# Editing a nanobody against a cyanobacterial PIN domain, round by round

The target is a PIN domain-containing protein from Cyanobacteriota; many PIN domains are nucleases that cut RNA. The binder is a nanobody of 116 residues. Both chains are numbered sequentially from their first residue, so the numbers do not follow an antibody scheme.

Target sequence: MKVVLDTNIFISGWLWDGRPDQILKLGEIGEINVCASEELLTELAITLSQKKFKLKLQSWGFEVHNLMDGIRNSVEIYSIPKRYFPELRDPNDGIILATAIASQADYIITGDRDLLTLENYENIPILTAIDFLNIYFPGI

Starting nanobody sequence: QVQLQESGGGLVQPGGSLRLSCAASGDISKYNTLGWYRQSPGKQRELVATIFSDGSAYHVYSVKGRFTISRENAKNAWYLQMNSLKPEDTGVYYCHAGRFFLISSWGQGTQVTVSS

Structure prediction before any mutation:
């Protein structure tokens, strides 16, 4: 099962307790195949370099590059074409859709209301972490 | 950095049992994945089992039903109970501590040899 995670799912799963950490757990054990693009990973690295996230990582003895190296070794990385998504207010959300299309992902997992309002894009369902877990991994 | 020390390896006959222990020095509360890898001669290190901070455990297919990972939070320790051992289980067993995709600490390794 191929999934694309938005950057907030990665950040919430690593830094805070909650339902996003169950998604990362499924990736850790290979029940899901996490798909990314270089553009998605660049956005994630920029976000993690913000002071509050960077300081949290450093309090545990980690640097942003340590975490990014771990992710790169754990996800499948796809090339994406430049593509315009007129349905989106934020063009950076288009990186998530383009990554999902390029990887032929089965699901997009996000908390972003603009993406969730689409419900799916090109037959790829867009779900919250909670909804994805309740539908496909109800025993977790 | 937390230091990890394995114990409990040794030589055992097929069908026998061993219990591996990993003791951690320092605070492991930042880690949410604790586990065991093994490395057979000429092969890459491979996952055996993981226990998560929520108490759930994962075992790879080749050991499921025979091996059981557990943790003892009061002792900063986790264990691998290995039953029904087979010659293909032979290798160096390493404990590890990390946080999703990020492996931050390894033990030194303990040899497990299963032979008649």
């Amino acid at each position: 099962m191929k999934v694309v995670l938005d950057t907030n799912i990665f950040i919430s799963g690593w830094l805070w307790d909650g339902r996003p950490d169950q998604i990362l757990k499924l990736g850790e054990i290979g029940e899901i195949n996490v798909c990314a693009s270089e553009e998605l990973l660049t956005e994630l690295a920029i976000t993690l370099s913000q002071k509050k996230f960077k300081l949290k990582l450093q309090s545990w003895g980690f640097e942003v590059h340590n975490l990014m190296d771990g992710i790169r070794n754990s996800v499948e990385i796809y090339s994406i074409p430049k593509r315009y998504f007129p349905e989106l207010r934020d063009p950076n959300d288009g990186i998530i859709l383009a990554t999902a299309i390029a990887s032929q992902a089965d699901y997009i997992i996000t908390g972003d209301r603009d993406l969730l309002t689409l419900e799916n894009y090109e037959n790829i369902p867009i779900l919250t972490a909670i909804d994805f877990l309740n539908i496909y991994f109800p025993g977790i | 950095q937390v230091q990890l020390q394995e114990s409990g390896g040794g030589l055992v006959q097929p069908g026998g049992s061993l219990r591996l222990s990993c003791a951690a020095s320092g605070d492991i509360s930042k880690y949410n994945t604790l586990g065991w890898y093994r490395q057979s001669p000429g092969k890459q290190r491979e996952l055996v089992a993981t226990i998560f901070s929520d108490g759930s455990a994962y075992h790879v297919y080749s050991v499921k039903g025979r091996f059981t990972i557990s943790r003892e939070n009061a002792k900063n320790a986790w264990y691998l109970q290995m039953n029904s051992l087979k010659p293909e289980d032979t290798g160096v067993y390493y404990c590890h501590a990390g946080r999703f995709f990020l492996i931050s600490s390894w033990g030194q390794g303990t040899q497990v040899t299963v032979s008649s």

Every structure and every binding outcome described here was computed, not measured at the bench.

In the starting model, the nanobody's three loops sat across a largely helical surface. In CDR1, K30 lay against the target's W60. In CDR2, F52 packed on K25, E28 and I29, while D54 formed a salt bridge with K25. CDR3 supplied the rest: R99 hydrogen-bonded to the backbone of W14, F100 packed on D21, L24 and K25, F101 reached W14, L24, G27 and S74, and L102 covered F62, N66 and L67. Each round below edited the best design so far, called the template.

Round 1. The edit was T33Y, in CDR1. Predicted affinity was higher, and Y33 entered the template. The threonine had made only marginal contact with the target's E28. The tyrosine packed on K25 and E28 and hydrogen-bonded to E28. The whole pose shifted too: the binder's Y37, L47 and T50 gained contacts with K25 or I29, while K30 lost its hydrogen bond to the backbone of W60. A plausible reason for the gain is size, since a large aromatic ring with a hydroxyl can fill space and still bond to a polar neighbor.

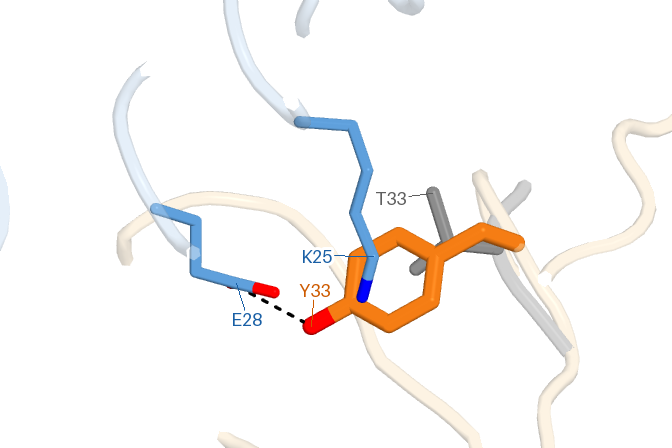
T33Y with the old binder laid onto the new pose, showing the old side chain in gray, the new one in orange, and the target's K25 and E28 in blue. Here and below, any dashes link polar atoms that lie close in one sampled model; a bond that most other predictions lack is treated as absent in the text.

Round 2. Two edits were made together, F52N in CDR2 and F100W in CDR3. Predicted affinity was far lower, so the template kept both phenylalanines. In the template, F52 packed on D21, Q22 and K25 of the target, and F100 on D21, L24 and K25. With both changed, the model gave no placement reliable enough to read new contacts from. Asparagine offers much less nonpolar surface than phenylalanine, which may have hurt, but the pair cannot be separated here.

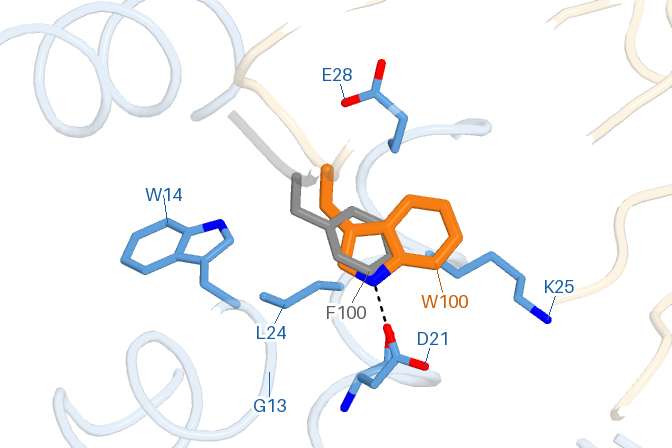
F100W, with the target's G13, W14, D21, L24, K25 and E28.

Round 3. F52D tested position 52 alone. The result was again a far lower predicted affinity, and F52 stayed. The aromatic ring that had rested on D21, Q22 and K25 was replaced by a short, charged side chain, and the predicted pose was no longer dependable. Losing the ring is the likeliest cause, and it would suit the asparagine result as well; a negative charge near the target's D21 may have added repulsion.

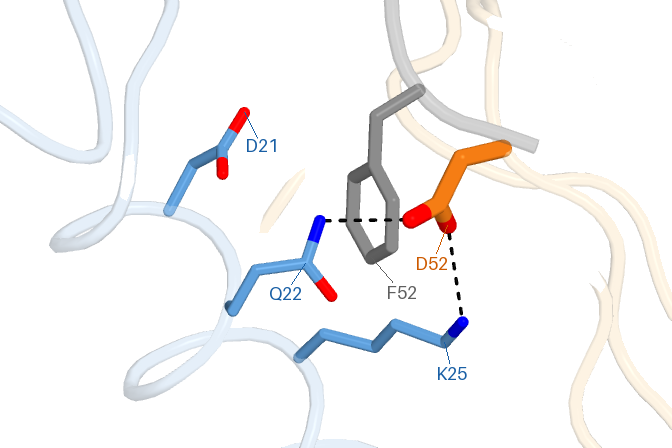
F52D, with the target's D21, Q22 and K25.

Round 4. F100P and L102E were introduced together in CDR3. Predicted affinity rose, and both edits joined the template. P100 gave up the phenylalanine's contacts with D21 and K25 but packed on W14 and L24, and its backbone kept a hydrogen bond to W14. E102 touched only F62, where the leucine had also covered W14, L57, N66 and L67. Meanwhile N32, in CDR1, gained packing and a hydrogen bond at D21, and Y33 switched its hydrogen bond from E28 to the backbone of D21. These new polar contacts may have outweighed the lost nonpolar ones, though the credit cannot be divided between the two edits.

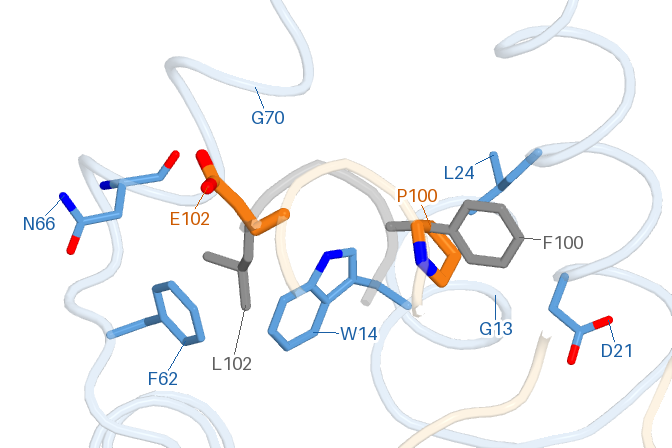
F100P and L102E, with the target's G13, W14, D21, L24, F62, N66 and G70.

Round 5. N32A shortened that CDR1 side chain. Predicted affinity was lower, and N32 was retained. Alanine still packed on D21 but could not hydrogen-bond to it. Next door, Y33 let go of D21 and of the backbone of K25, and bonded to E28 instead. The simplest inference is that the asparagine's polar group was worth having beside an acidic residue.

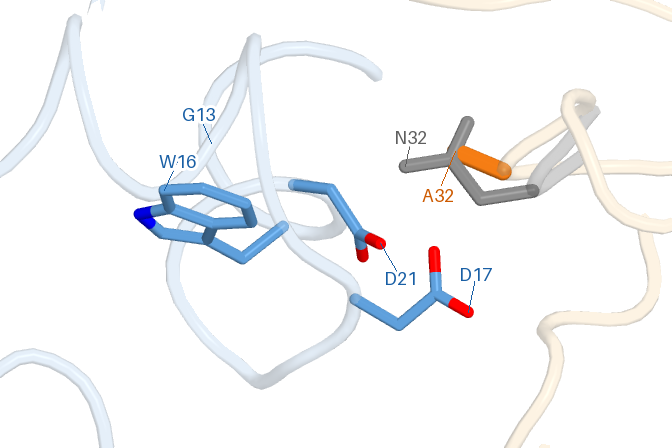
N32A, with the target's G13, W16, D17 and D21.

Round 6. At the next position to F52 in CDR2, the edit was S53D. Predicted affinity fell by a large margin, and the serine stayed. S53 had packed on the target's D17; with aspartate there, the model lost its trustworthy pose. Two negative charges facing each other would be expected to repel, which fits the size of the drop.

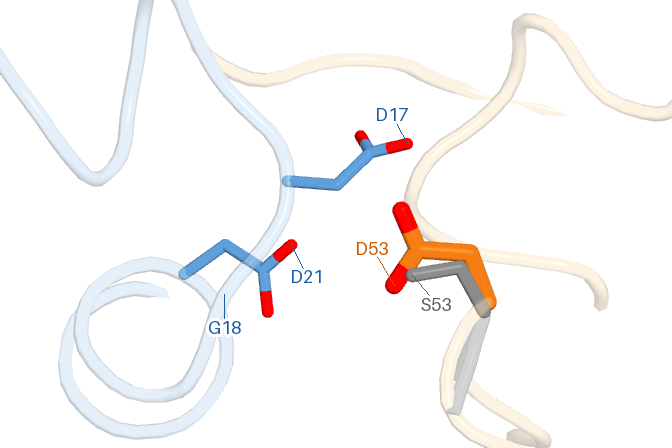
S53D laid onto the earlier design's pose, with the target's D17, G18 and D21.

Round 7. G98S changed a residue at the base of CDR3. Predicted affinity was higher, and S98 was carried forward. Neither glycine nor serine held any steady contact with the target. The only recorded gain was in the adjacent R99, which now packed on W14. An indirect effect on the loop is possible, but the contacts do not establish one.

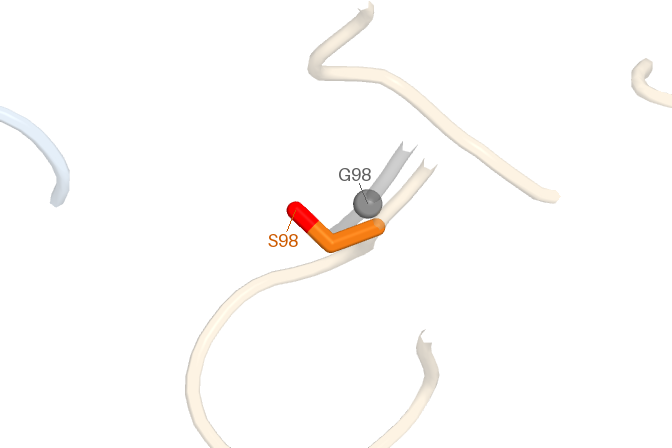
G98S, with no target residue close enough to be drawn.

Round 8. Y33I and R99T were tried together, one in CDR1 and one in CDR3. Predicted affinity was far lower, and the template was unchanged. Y33 had packed on D21 and K25 and hydrogen-bonded to their backbones. R99 had packed on W14 and W60, hydrogen-bonded to the backbone of W14 and formed a salt bridge with D17. No reliable pose remained afterward. Isoleucine cannot hydrogen-bond through its side chain and threonine carries no charge, so either loss could have contributed.

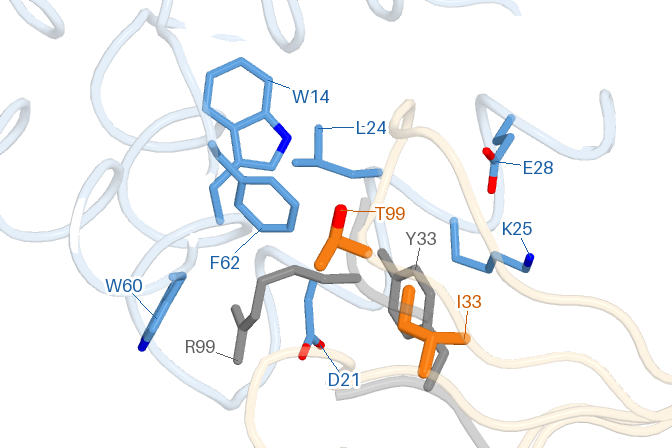
Y33I and R99T, with the target's W14, D21, L24, K25, E28, W60 and F62.

Round 9. P100F and E102G revisited the two positions changed in round 4. Predicted affinity was about the same, and the template kept P100 and E102. F100 packed on W14, L24, E28 and I71, a broader footprint than the proline's W14 and L24. Against that, G102 made almost no contact with F62, and hydrogen bonds from N32 to the backbone of G13 and from Y33 to the backbone of K25 disappeared. Gains and losses may simply have offset each other.

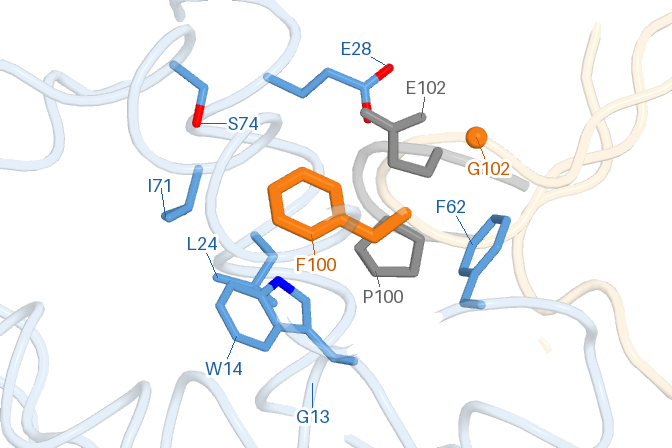
P100F and E102G, with the target's G13, W14, L24, E28, F62, I71 and S74.

Round 10. L34A trimmed a CDR1 residue that does not steadily touch the target. Predicted affinity was far lower, and L34 remained. Around it, Y33 left D21 and the backbone of K25 for E28, the same shift seen with N32A. Leucine's bulk may help support the loop from within, but the contacts alone do not explain so large a fall.

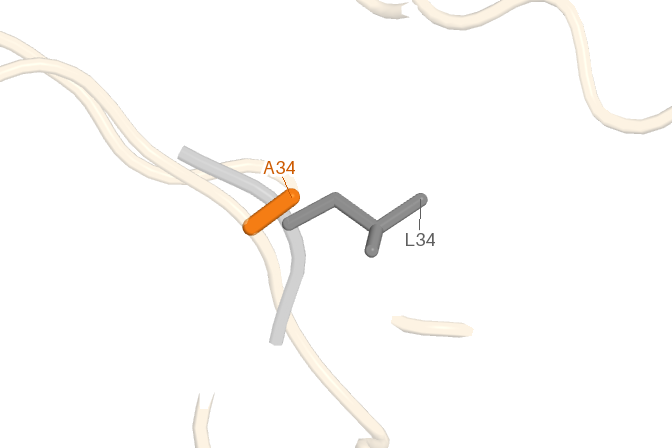
L34A, with no target residue close enough to be drawn.

Round 11. R99P was paired with E102G. Predicted affinity was lower, and neither edit was kept. P99 packed on F62 but lost the arginine's salt bridge with D17, its hydrogen bond to the backbone of W14 and its packing on W14 and W60. G102 had no steady contact. E102G had also been present in round 9, where the outcome barely moved, so the loss of the arginine's charge is the likelier cause, though not a proven one.

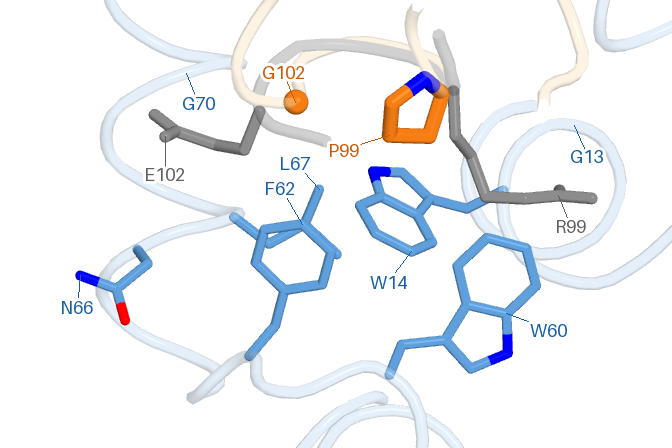
R99P and E102G, with the target's G13, W14, W60, F62, N66, L67 and G70.

Round 12. R99M and F101L altered neighboring CDR3 residues. The outcome was a lower predicted affinity, and the template stood. M99 held no steady contact with the target. L101 packed on W14, W60, F62 and L67, whereas F101 had packed on W14, G70, I71 and S74. Methionine is long but uncharged, so it could not replace the arginine's salt bridge; the move of residue 101 may also have counted.

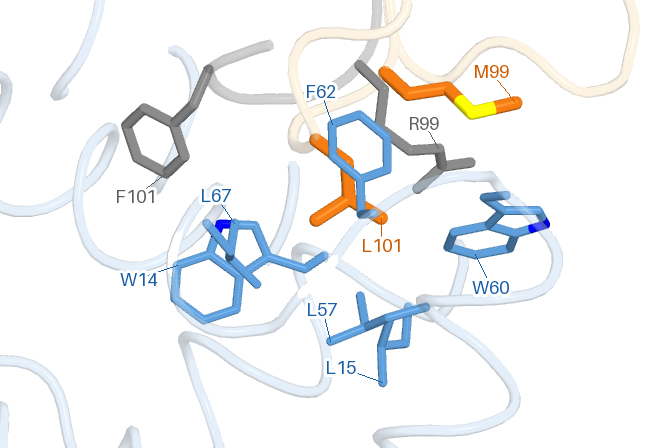
R99M and F101L with the old binder laid onto the new pose, and the target's W14, L15, L57, W60, F62 and L67.

Round 13. L34A returned, this time with S104G near the end of CDR3. Predicted affinity was higher, and both edits entered the template. Neither position touched the target steadily before or after. F101 gained packing on E28, while I103 lost its packing on W60 and F62. Because round 10 tested L34A alone, the contrast suggests that the glycine changes how the alanine is tolerated. The contacts do not show how, and S104G was not tested by itself.

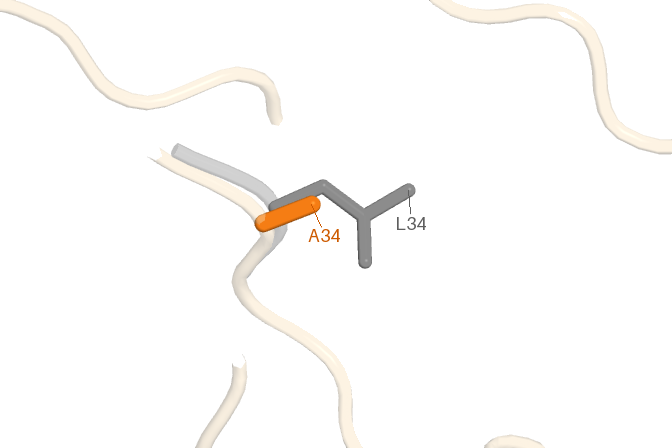
L34A, with no target residue close enough to be drawn.

Round 14. S56I, in CDR2, was combined with P100Y, in CDR3. Predicted affinity was far lower, and the template was kept. S56 had hydrogen-bonded to the target's Q22; I56 packed on I140 instead. Y100 held W14 and L24 and added E28. Hydrogen bonds made by N32, Y33 and Y37 were also lost. Giving up a polar contact for a nonpolar one is a possible cause, but the tyrosine may share the blame.

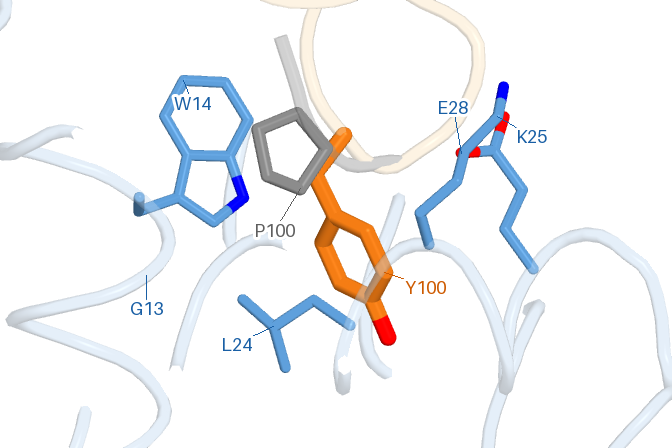
P100Y, with the target's G13, W14, L24, K25 and E28.

Round 15. S56F examined position 56 alone. Predicted affinity was again far lower, and S56 stayed. F56, like I56, packed on I140 and lost the hydrogen bond to Q22, even as F52 gained packing on D21. Both results fit a preference for a small polar residue here.

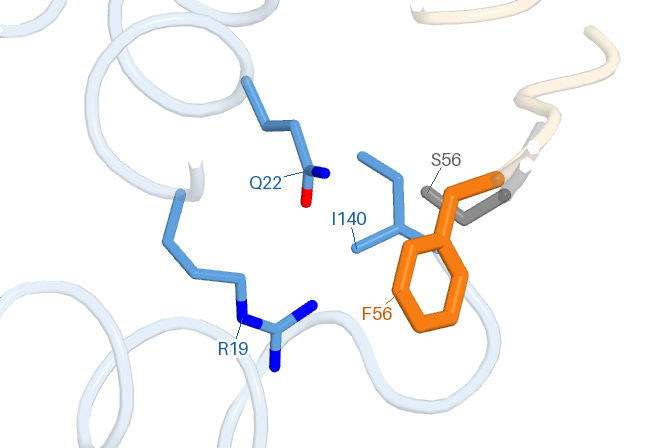
S56F, with the target's R19, Q22 and I140.

The best design overall was therefore the template from round 13, which carries T33Y, L34A, G98S, F100P, L102E and S104G. Its predicted affinity was far higher than that of the starting design.

Final nanobody sequence: QVQLQESGGGLVQPGGSLRLSCAASGDISKYNYAGWYRQSPGKQRELVATIFSDGSAYHVYSVKGRFTISRENAKNAWYLQMNSLKPEDTGVYYCHASRPFEIGSWGQGTQVTVSS

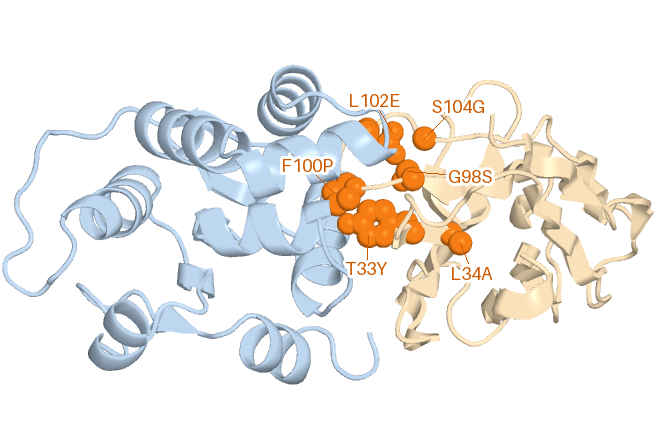
The whole final complex, with the target in pale blue, the binder in pale orange, and the side chains that differ from the start as orange spheres.

What does this target want from a binder? The predictions favor a broad aromatic residue at 52, lying over Q22, K25 and I140; asparagine, in a pair, and aspartate, alone, both did badly. They favor tyrosine at 33, which packs and hydrogen-bonds around D21 and K25, and a polar asparagine at 32 beside D21. At 99 they favor arginine, which grips W14 and W60: threonine, proline and methionine all came with losses, though always alongside a second edit. Positions 53 and 56 suit small polar side chains, which reach D17 and Q22.

The target's acidic patch, D17 and D21, is a poor place to add negative charge, as S53D suggests. Bulky nonpolar groups at 56 are also best avoided. Positions 100 and 102 look more forgiving, since proline with glutamate and phenylalanine with glycine scored alike. Finally, residues that never touch the target, such as 34, 98 and 104, can still shift the prediction, and are best judged in combination.